Substitutions in an antibody Fv against diadenosine tetraphosphate hydrolase

The target is a diadenosine tetraphosphate hydrolase from Bacillaceae. Its sequence is: MDCLICAKHFQNNNILYQDDYWVLTHGPVQSQLLGYLYLEPKRHVENWTEFTDEELRELGPLIKKVETAIQSLIPIERLYSVTISEAVRHIHLHLIPRFEGLNVKGLALIEQATQQKSQSKELSEKDYELFIKKLKEQL

The binder is an antibody Fv that starts as: VH: EVKLVESGGGLVKPGGSLKLSCAASGFLFKHYWMSWVRQSPEKRLEWVAEVDEDGSLKYYPDTVTGRFTISRDNAKNILYLEMSSLRSEDTAMYYCTRANYDYDYPKRLPYWGQGTLVTVSA VL: DILLTQSPASLSASVGETVTITCRASENISTFLAWYQQKQGKSPQLLVYNADNLAEGVPSRFSGSGSDTQFSLKINTLQPEDFGTYYCQHSSSTSITFGGGTKLEIK

Predicted starting complex, target first:
Amino acid sequence: MDCLICAKHFQNNNILYQDDYWVLTHGPVQSQLLGYLYLEPKRHVENWTEFTDEELRELGPLIKKVETAIQSLIPIERLYSVTISEAVRHIHLHLIPRFEGLNVKGLALIEQATQQKSQSKELSEKDYELFIKKLKEQL
Amino acid sequence: EVKLVESGGGLVKPGGSLKLSCAASGFLFKHYWMSWVRQSPEKRLEWVAEVDEDGSLKYYPDTVTGRFTISRDNAKNILYLEMSSLRSEDTAMYYCTRANYDYDYPKRLPYWGQGTLVTVSA
Amino acid sequence: DILLTQSPASLSASVGETVTITCRASENISTFLAWYQQKQGKSPQLLVYNADNLAEGVPSRFSGSGSDTQFSLKINTLQPEDFGTYYCQHSSSTSITFGGGTKLEIK
């Protein structure tokens, strides 16, 4: 297993939602951003041109579903969608919520989230687990 | 405050076994990758084990594969390293580390414990 | 297997000087390199990650640069507390590799 995302999917742990083609997981906790999610194809795909039309048809409705679920729990101003896939080449989308009241936005928020630059106090386990439980119920 | 405290080091004869522990606090332990890195008397650093958030994925270099086992107890926030068939070249300071990990950027180790010394000598 | 070769192995410099330490990778590793400082009797401390990002709390006199196979750590206006050993580090999704170290002595 040379692909970490494939390995994680095989273990079938910590999945928030999945369908025939896509898996949704929570992003790194150190980013201190509840609702920062990874959206990952089940199939090992490294470039956009490798997707089937069927896989791509599922993507848009799924992103809408995810934003709706997050919005039901926490007011957000934007949901950023970013594809990089440099260290693990299995394509994946960073879904990064910009909440109402955040001081940082745009490229700065994307960098802070994806590079785990927040130095805030760690999220409490209670708050994280409750958010994950509620998010699963909405998906 | 992130805190990592290693224990369980000591003197052991070649062929022996030892189990190291690392007590973690100040962060959501079960959501982070954890690693062990050792430093030889010659001051060379060598990564020797890594484990993912729930303990299902474990990685080792060839130098310790089959002899060392990393594990974690997420209920107690403890990381373990079981070492067997110990050799003199395993003599080192063993550090517990927390990795910052993302799929798009390389791993980095911003948090290290104080280390626990393992000496393998006849 | 990625090999990291640090140069020089040791270095003496005076307070106030600018020094540069290099790390060469045996193959292209993009920007996937970090730098650590280890003071005598202490554990290593992260200085730089992803080639040029300064870790939290690290003084701005430190900077990293490079990509692919050639990387550098630069220390401007060397201070007495900068004495120690510096290591570069690469990681893949499944492994972590360190360079052999550069010992910096301040004269």

The site on the target includes a helical stretch around Leu4, Ile5 and Lys8, the strand residues Tyr38, Glu40 and His94, and the loop residues Ile84 to Val88 and His92. It also takes in Gln115, Gln116, Glu125 and Glu129.

Every structure and every binding effect described here is computed rather than measured. Binder residues carry VH or VL, and residues without a chain label are the target's. Numbering runs sequentially along each chain.

Q: Predicted binding after VH Y103E in the starting design: up, down or flat?

A: Down, by a lot. VH Tyr103, in CDR-H3, rests against Leu4, Ile5, Tyr38, Val88 and His92, and its backbone hydrogen-bonds to that of Val88. The glutamate variant cannot be placed reliably, so its contacts are unknown. Trading a well-packed ring for an acid near Glu40 is a plausible cause. The starting design remains the current lead.

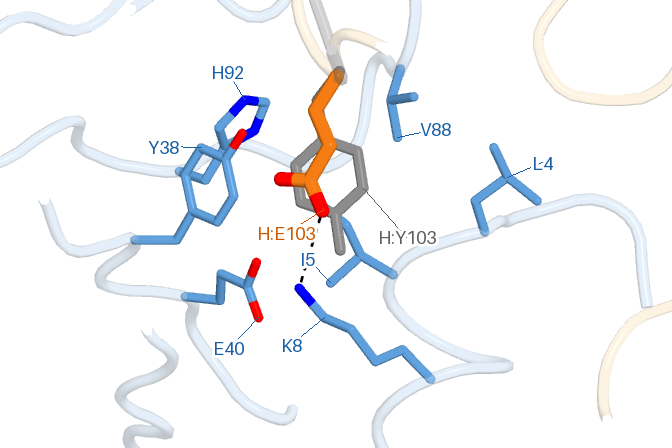
VH Y103E is shown with Ile5, Tyr38, Glu40 and His92, the old side chain in gray, the new in orange and target residues in blue. Throughout, dashed lines are the polar contacts of just the one model drawn; the text follows the consensus of the predictions, so the two can differ.

Q: What is the predicted binding consequence of VH Y103R/D104E?

A: Improvement. VH Arg103 gives up Leu4 but keeps the packing against Ile5, Tyr38 and His92 and the backbone bond to Val88, and it adds a salt bridge to Glu40. VH Glu104, like the aspartate, hydrogen-bonds to His92, His94 and the backbone of Ser85 and Glu86, while its longer chain lies against His94 as well as Ile84. VL Asn53 loses its bond to Gln115. Charge pairing and extra reach may both help, but their shares cannot be separated. This becomes the current lead.

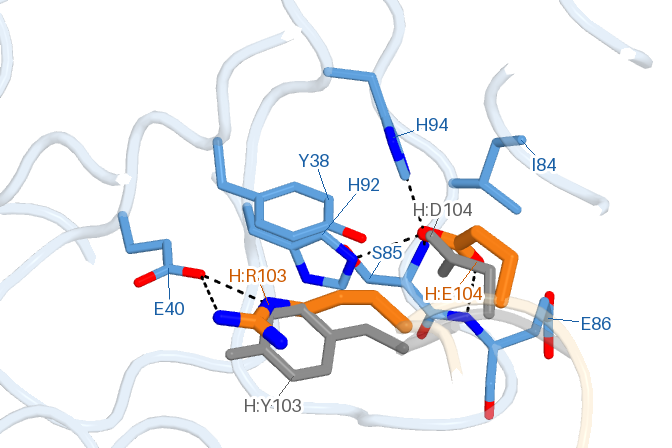
VH Y103R/D104E is shown with Tyr38, Glu40, Ile84, His92 and His94.

Q: If the current lead acquires VH S56G/P110D and VL S93N, which way is binding expected to move?

A: Upward, most likely. VL Ser93, in CDR-L3, only grazes Asp2 and Leu4, whereas asparagine reaches far enough to hydrogen-bond to the Asp2 backbone and sit against Leu4. VH Gly56, in CDR-H2, loses most of the serine's contact with Gln11, and VH position 110 has no lasting target contact before or after. The asparagine offers the most visible explanation, though it is not tested alone. All three substitutions are carried forward.

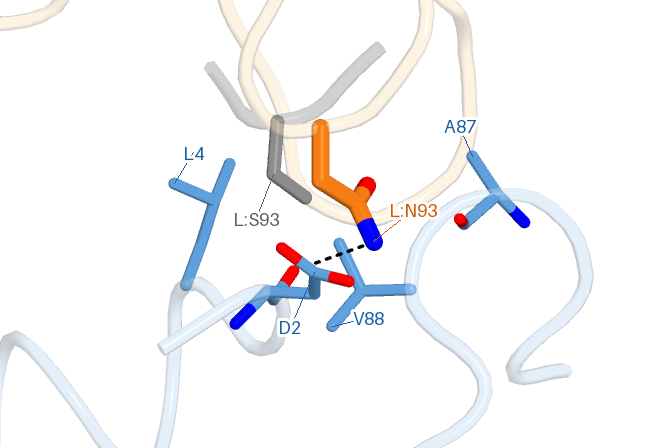
VL S93N is shown with Asp2, Leu4, Ala87 and Val88.

Q: Up, down or flat: where does computed binding go with VH H31L/E104G/R108L?

A: Far down. With glycine at VH 104, the hydrogen bonds to His92, His94, Ser85 and Glu86 disappear. VH Leu31, in CDR-H1, only brushes Glu125, where histidine bonds to it and also contacts Val29, Gln30 and Tyr128. VH Leu108 drops the arginine's bond to the Gln115 backbone. Each substitution strips away polar contacts, so any could contribute. None is kept.

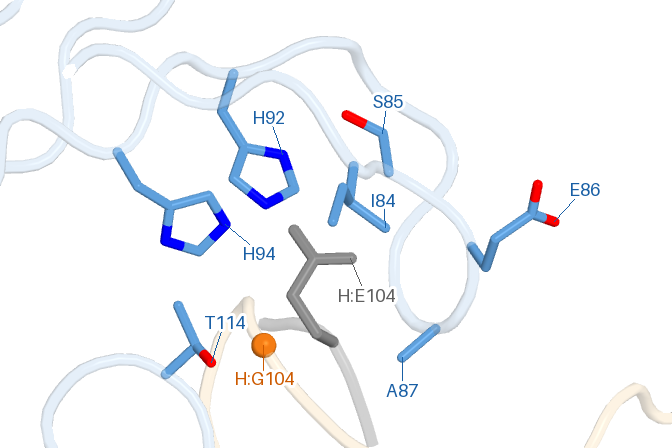
VH E104G is shown with Ser85, Glu86, His92 and His94.

Q: What verdict describes the predicted effect of VH Y105R on binding?

A: None. In CDR-H3, VH Tyr105 lies against Gln115 and hydrogen-bonds to it. Arginine does both and also bonds to its backbone. However, VH Arg108 loses its own bond to that backbone, and VH Arg103 loses its bond to Val88, so gain and loss may cancel. The tyrosine stays.

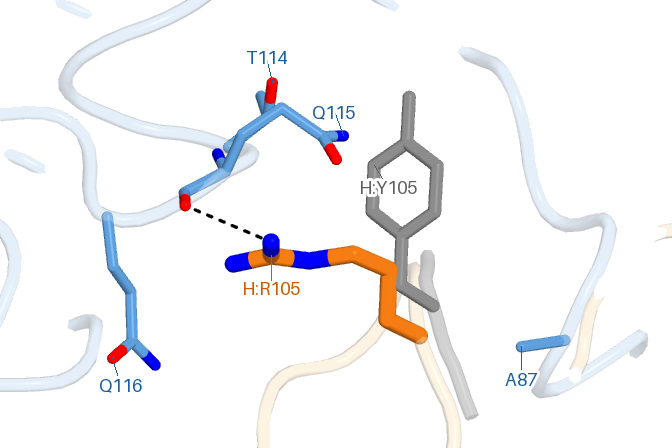
VH Y105R is shown with Thr114, Gln115 and Gln116.

Q: Suppose the current lead takes on VH R103N/Y105M. Which way would modelled binding move?

A: Sharply downward, most likely. VH Asn103 preserves the arginine's packing, but a neutral hydrogen bond replaces the salt bridge to Glu40. VH Met105 touches Gln115 and Gln116 without the tyrosine's hydrogen bond. Elsewhere, VH Lys30 loses its salt bridge to Glu125. Weaker charge pairing may matter, but the size of the drop cannot be assigned to either substitution. The current lead stands.

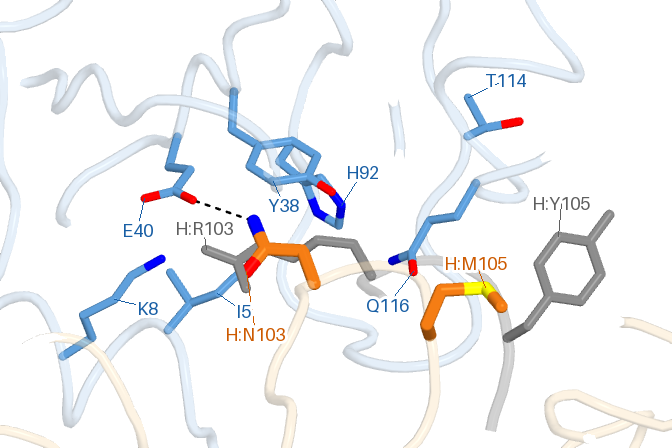
VH R103N/Y105M is shown with Tyr38, Glu40, His92 and Gln116.

Q: Is predicted binding up, down or flat after VH Y101K?

A: Flat. VH Tyr101, in CDR-H3, leans on Leu4, and so does lysine, presumably through its hydrocarbon stem. The backbone bond to Gln116 goes, as do neighbouring bonds to Gln115, while VH Asp102 gains a bond to Tyr38. A ring seems dispensable here, but the substitution is not adopted.

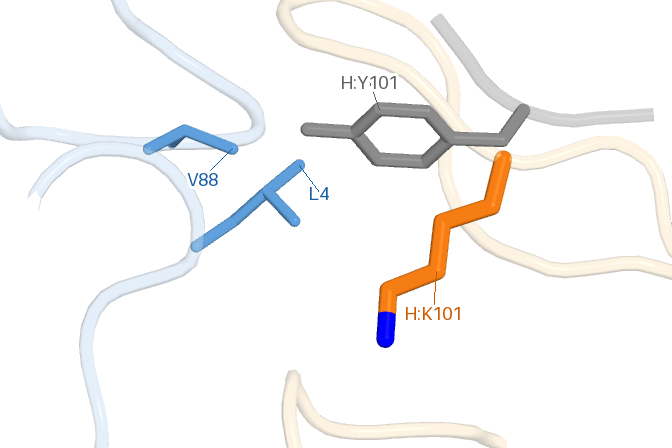
VH Y101K is shown with Leu4 and Val88.

Q: What change in binding is computed for VH G56N?

A: None. Asparagine settles against Gln11, which VH Gly56 hardly reaches, while VH His31 loses packing with Glu125 and VH Arg108 its bond to Gln115. Restoring this contact seems to bring little net benefit, and the glycine stays.

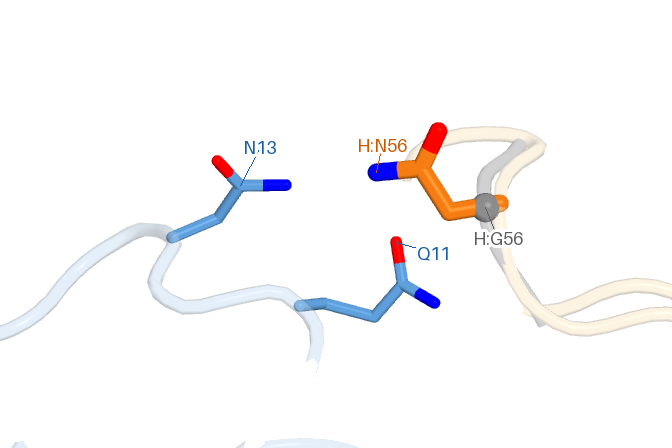
VH G56N is shown with Gln11 and Asn13.

Q: Were the current lead to acquire VH E53D and VL F32Y/N53K, where would predicted binding head?

A: Downward, most likely. VH Asp53, in CDR-H2, retains the glutamate's salt bridge to Lys8. In CDR-L1, VL Tyr32 keeps the phenylalanine's contact with Ala87 but not with Glu86. In CDR-L2, VL Lys53 only skims Glu111 and Gln115, whereas the asparagine hydrogen-bonds to Gln115 in the current lead. The VL losses are plausible causes, though neither is isolated. All three are set aside.

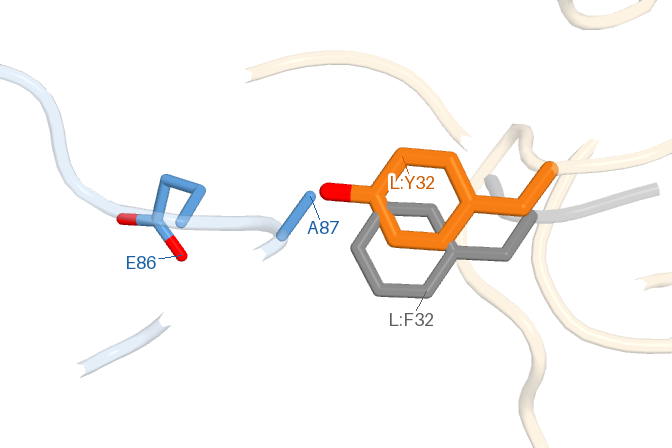
VL F32Y is shown with Glu86 and Ala87.

Q: Computed binding after VL F32L/N93M: up, down or flat?

A: Flat. VL Leu32 no longer holds the ring's contacts with Glu86 and Ala87. VL Met93 exchanges the hydrogen bond to Asp2 for broader packing across Asp2, Cys3, Leu4 and Ala7. One change may offset the other, or both may matter little. The current lead is unchanged.

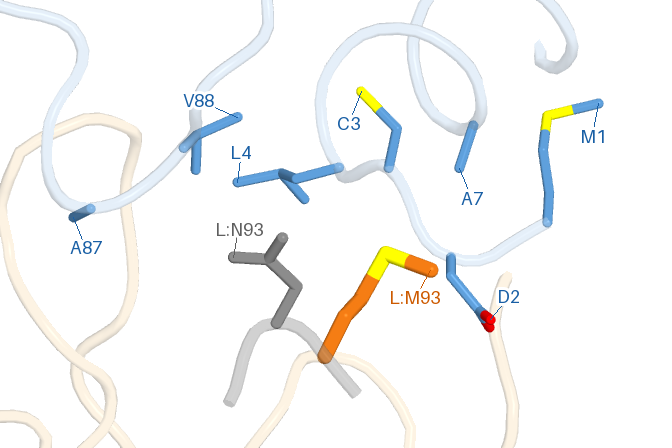
VL N93M is shown with Asp2, Cys3, Leu4 and Ala7.

Q: Which verdict sums up the expected binding consequence of VH R103E?

A: Decline. Glutamate keeps the arginine's packing against Ile5, Tyr38 and His92 and the backbone bond to Val88, but puts a negative charge beside Glu40 in place of a salt bridge. With the other contacts preserved, this points to charge as the cause, and it agrees with the result for VH Y103E. The arginine stays.

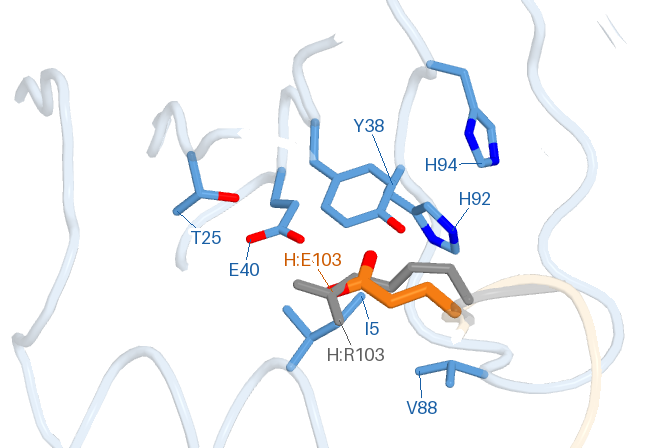
VH R103E is shown with Ile5, Tyr38, Glu40 and His92.

Q: If VH G56L/E104S enters the current lead, which direction is predicted for binding?

A: Downward, most likely. VH Leu56 gains packing against Gln11. VH Ser104 still hydrogen-bonds to His94 but loses Ile84, Ser85, Glu86 and His92. Since added Gln11 contact makes little difference in VH G56N, the short, uncharged serine is the likelier cause, although the leucine is not ruled out. Neither is kept.

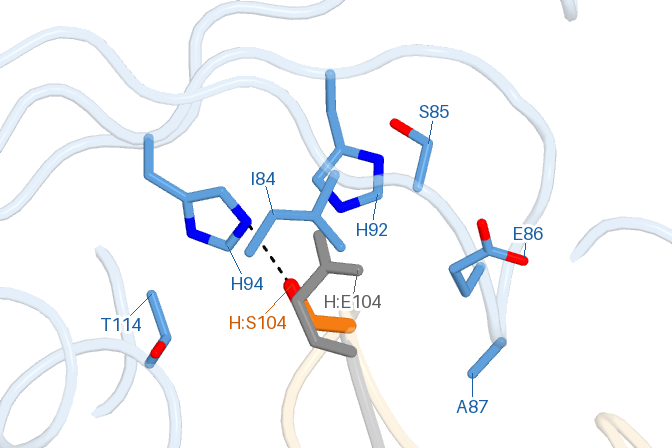
VH E104S is shown with Ile84, Ser85, His92 and His94.

Q: Up, down or flat: what is modelled for binding after VH Y105F?

A: Up. Removing the hydroxyl costs the hydrogen bond to Gln115, but the ring now lies against both Gln115 and Gln116. Nearby, VH Asn100 gains a bond to Gln116 and VH Asp102 engages Tyr38, while VH Tyr101, VH Glu104 and VH Arg108 lose bonds to Gln116, Glu86 and Gln115 respectively. The loop may be settling into a better fit, though these mixed changes do not clearly explain the gain. VH Phe105 joins the current lead.

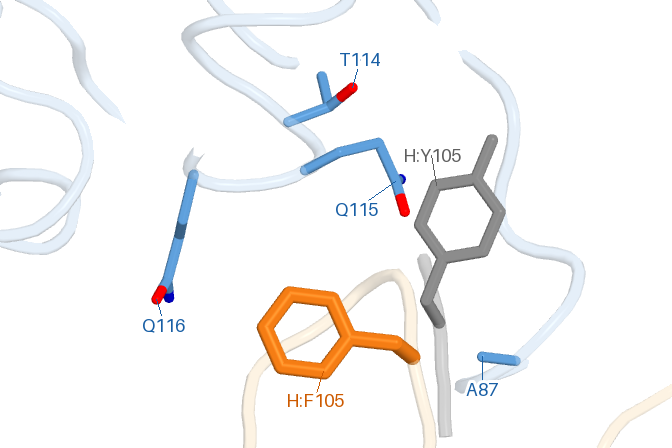
VH Y105F is shown with Thr114, Gln115 and Gln116.

Q: What does VH K30R/E104V mean for predicted binding?

A: Decline. VH Arg30, in CDR-H1, reproduces the lysine's salt bridges to Glu125 and Glu129. VH Val104 still touches Ile84, but its nonpolar side chain cannot hydrogen-bond to Ser85, His92 or His94, and VH Asp102 lets go of Tyr38. The valine is probably responsible, in line with the glycine and serine designs. The pair is not carried forward.

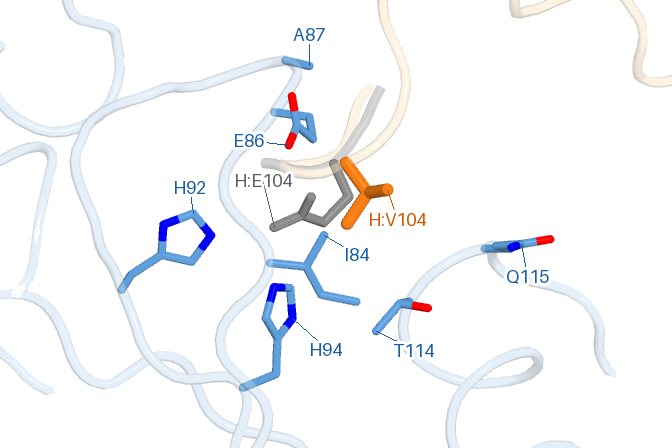
VH E104V is shown with Ile84, His92 and His94.

The best design overall carries VH S56G/Y103R/D104E/Y105F/P110D and VL S93N, and is predicted to bind far better than the start. Its sequence is: VH: EVKLVESGGGLVKPGGSLKLSCAASGFLFKHYWMSWVRQSPEKRLEWVAEVDEDGGLKYYPDTVTGRFTISRDNAKNILYLEMSSLRSEDTAMYYCTRANYDREFPKRLDYWGQGTLVTVSA VL: DILLTQSPASLSASVGETVTITCRASENISTFLAWYQQKQGKSPQLLVYNADNLAEGVPSRFSGSGSDTQFSLKINTLQPEDFGTYYCQHSSNTSITFGGGTKLEIK

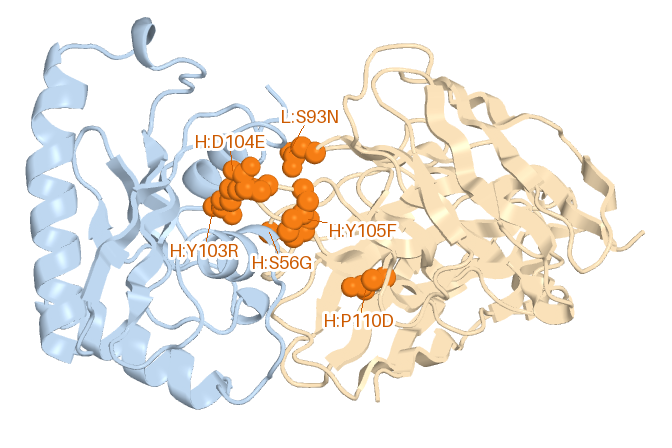
The final complex is shown with the target in pale blue, the binder in pale orange and the side chains that differ from the start as orange spheres.

The predictions favor an interface carried by CDR-H3. They prefer a long, positive side chain at VH 103 that lies along Ile5, Tyr38 and His92 and pairs with Glu40. At VH 104 they favor an acid that reaches His92, His94 and the Ser85 backbone, although this position is never changed alone. At VH 105, a plain aromatic ring against Gln115 and Gln116 does better than tyrosine.

Around that core, the favored design keeps a positive charge at VH 30 facing Glu125 and Glu129, histidine at VH 31, acids at VH 52 and 53 facing Lys8, phenylalanine at VL 32, and a VL 93 side chain long enough to reach Asp2 and Leu4. VH 56 and VH 101 appear to tolerate some variation. The predictions argue against an acid at VH 103 and, less directly, against short or nonpolar side chains that abandon the hydrogen bonds at VH 104.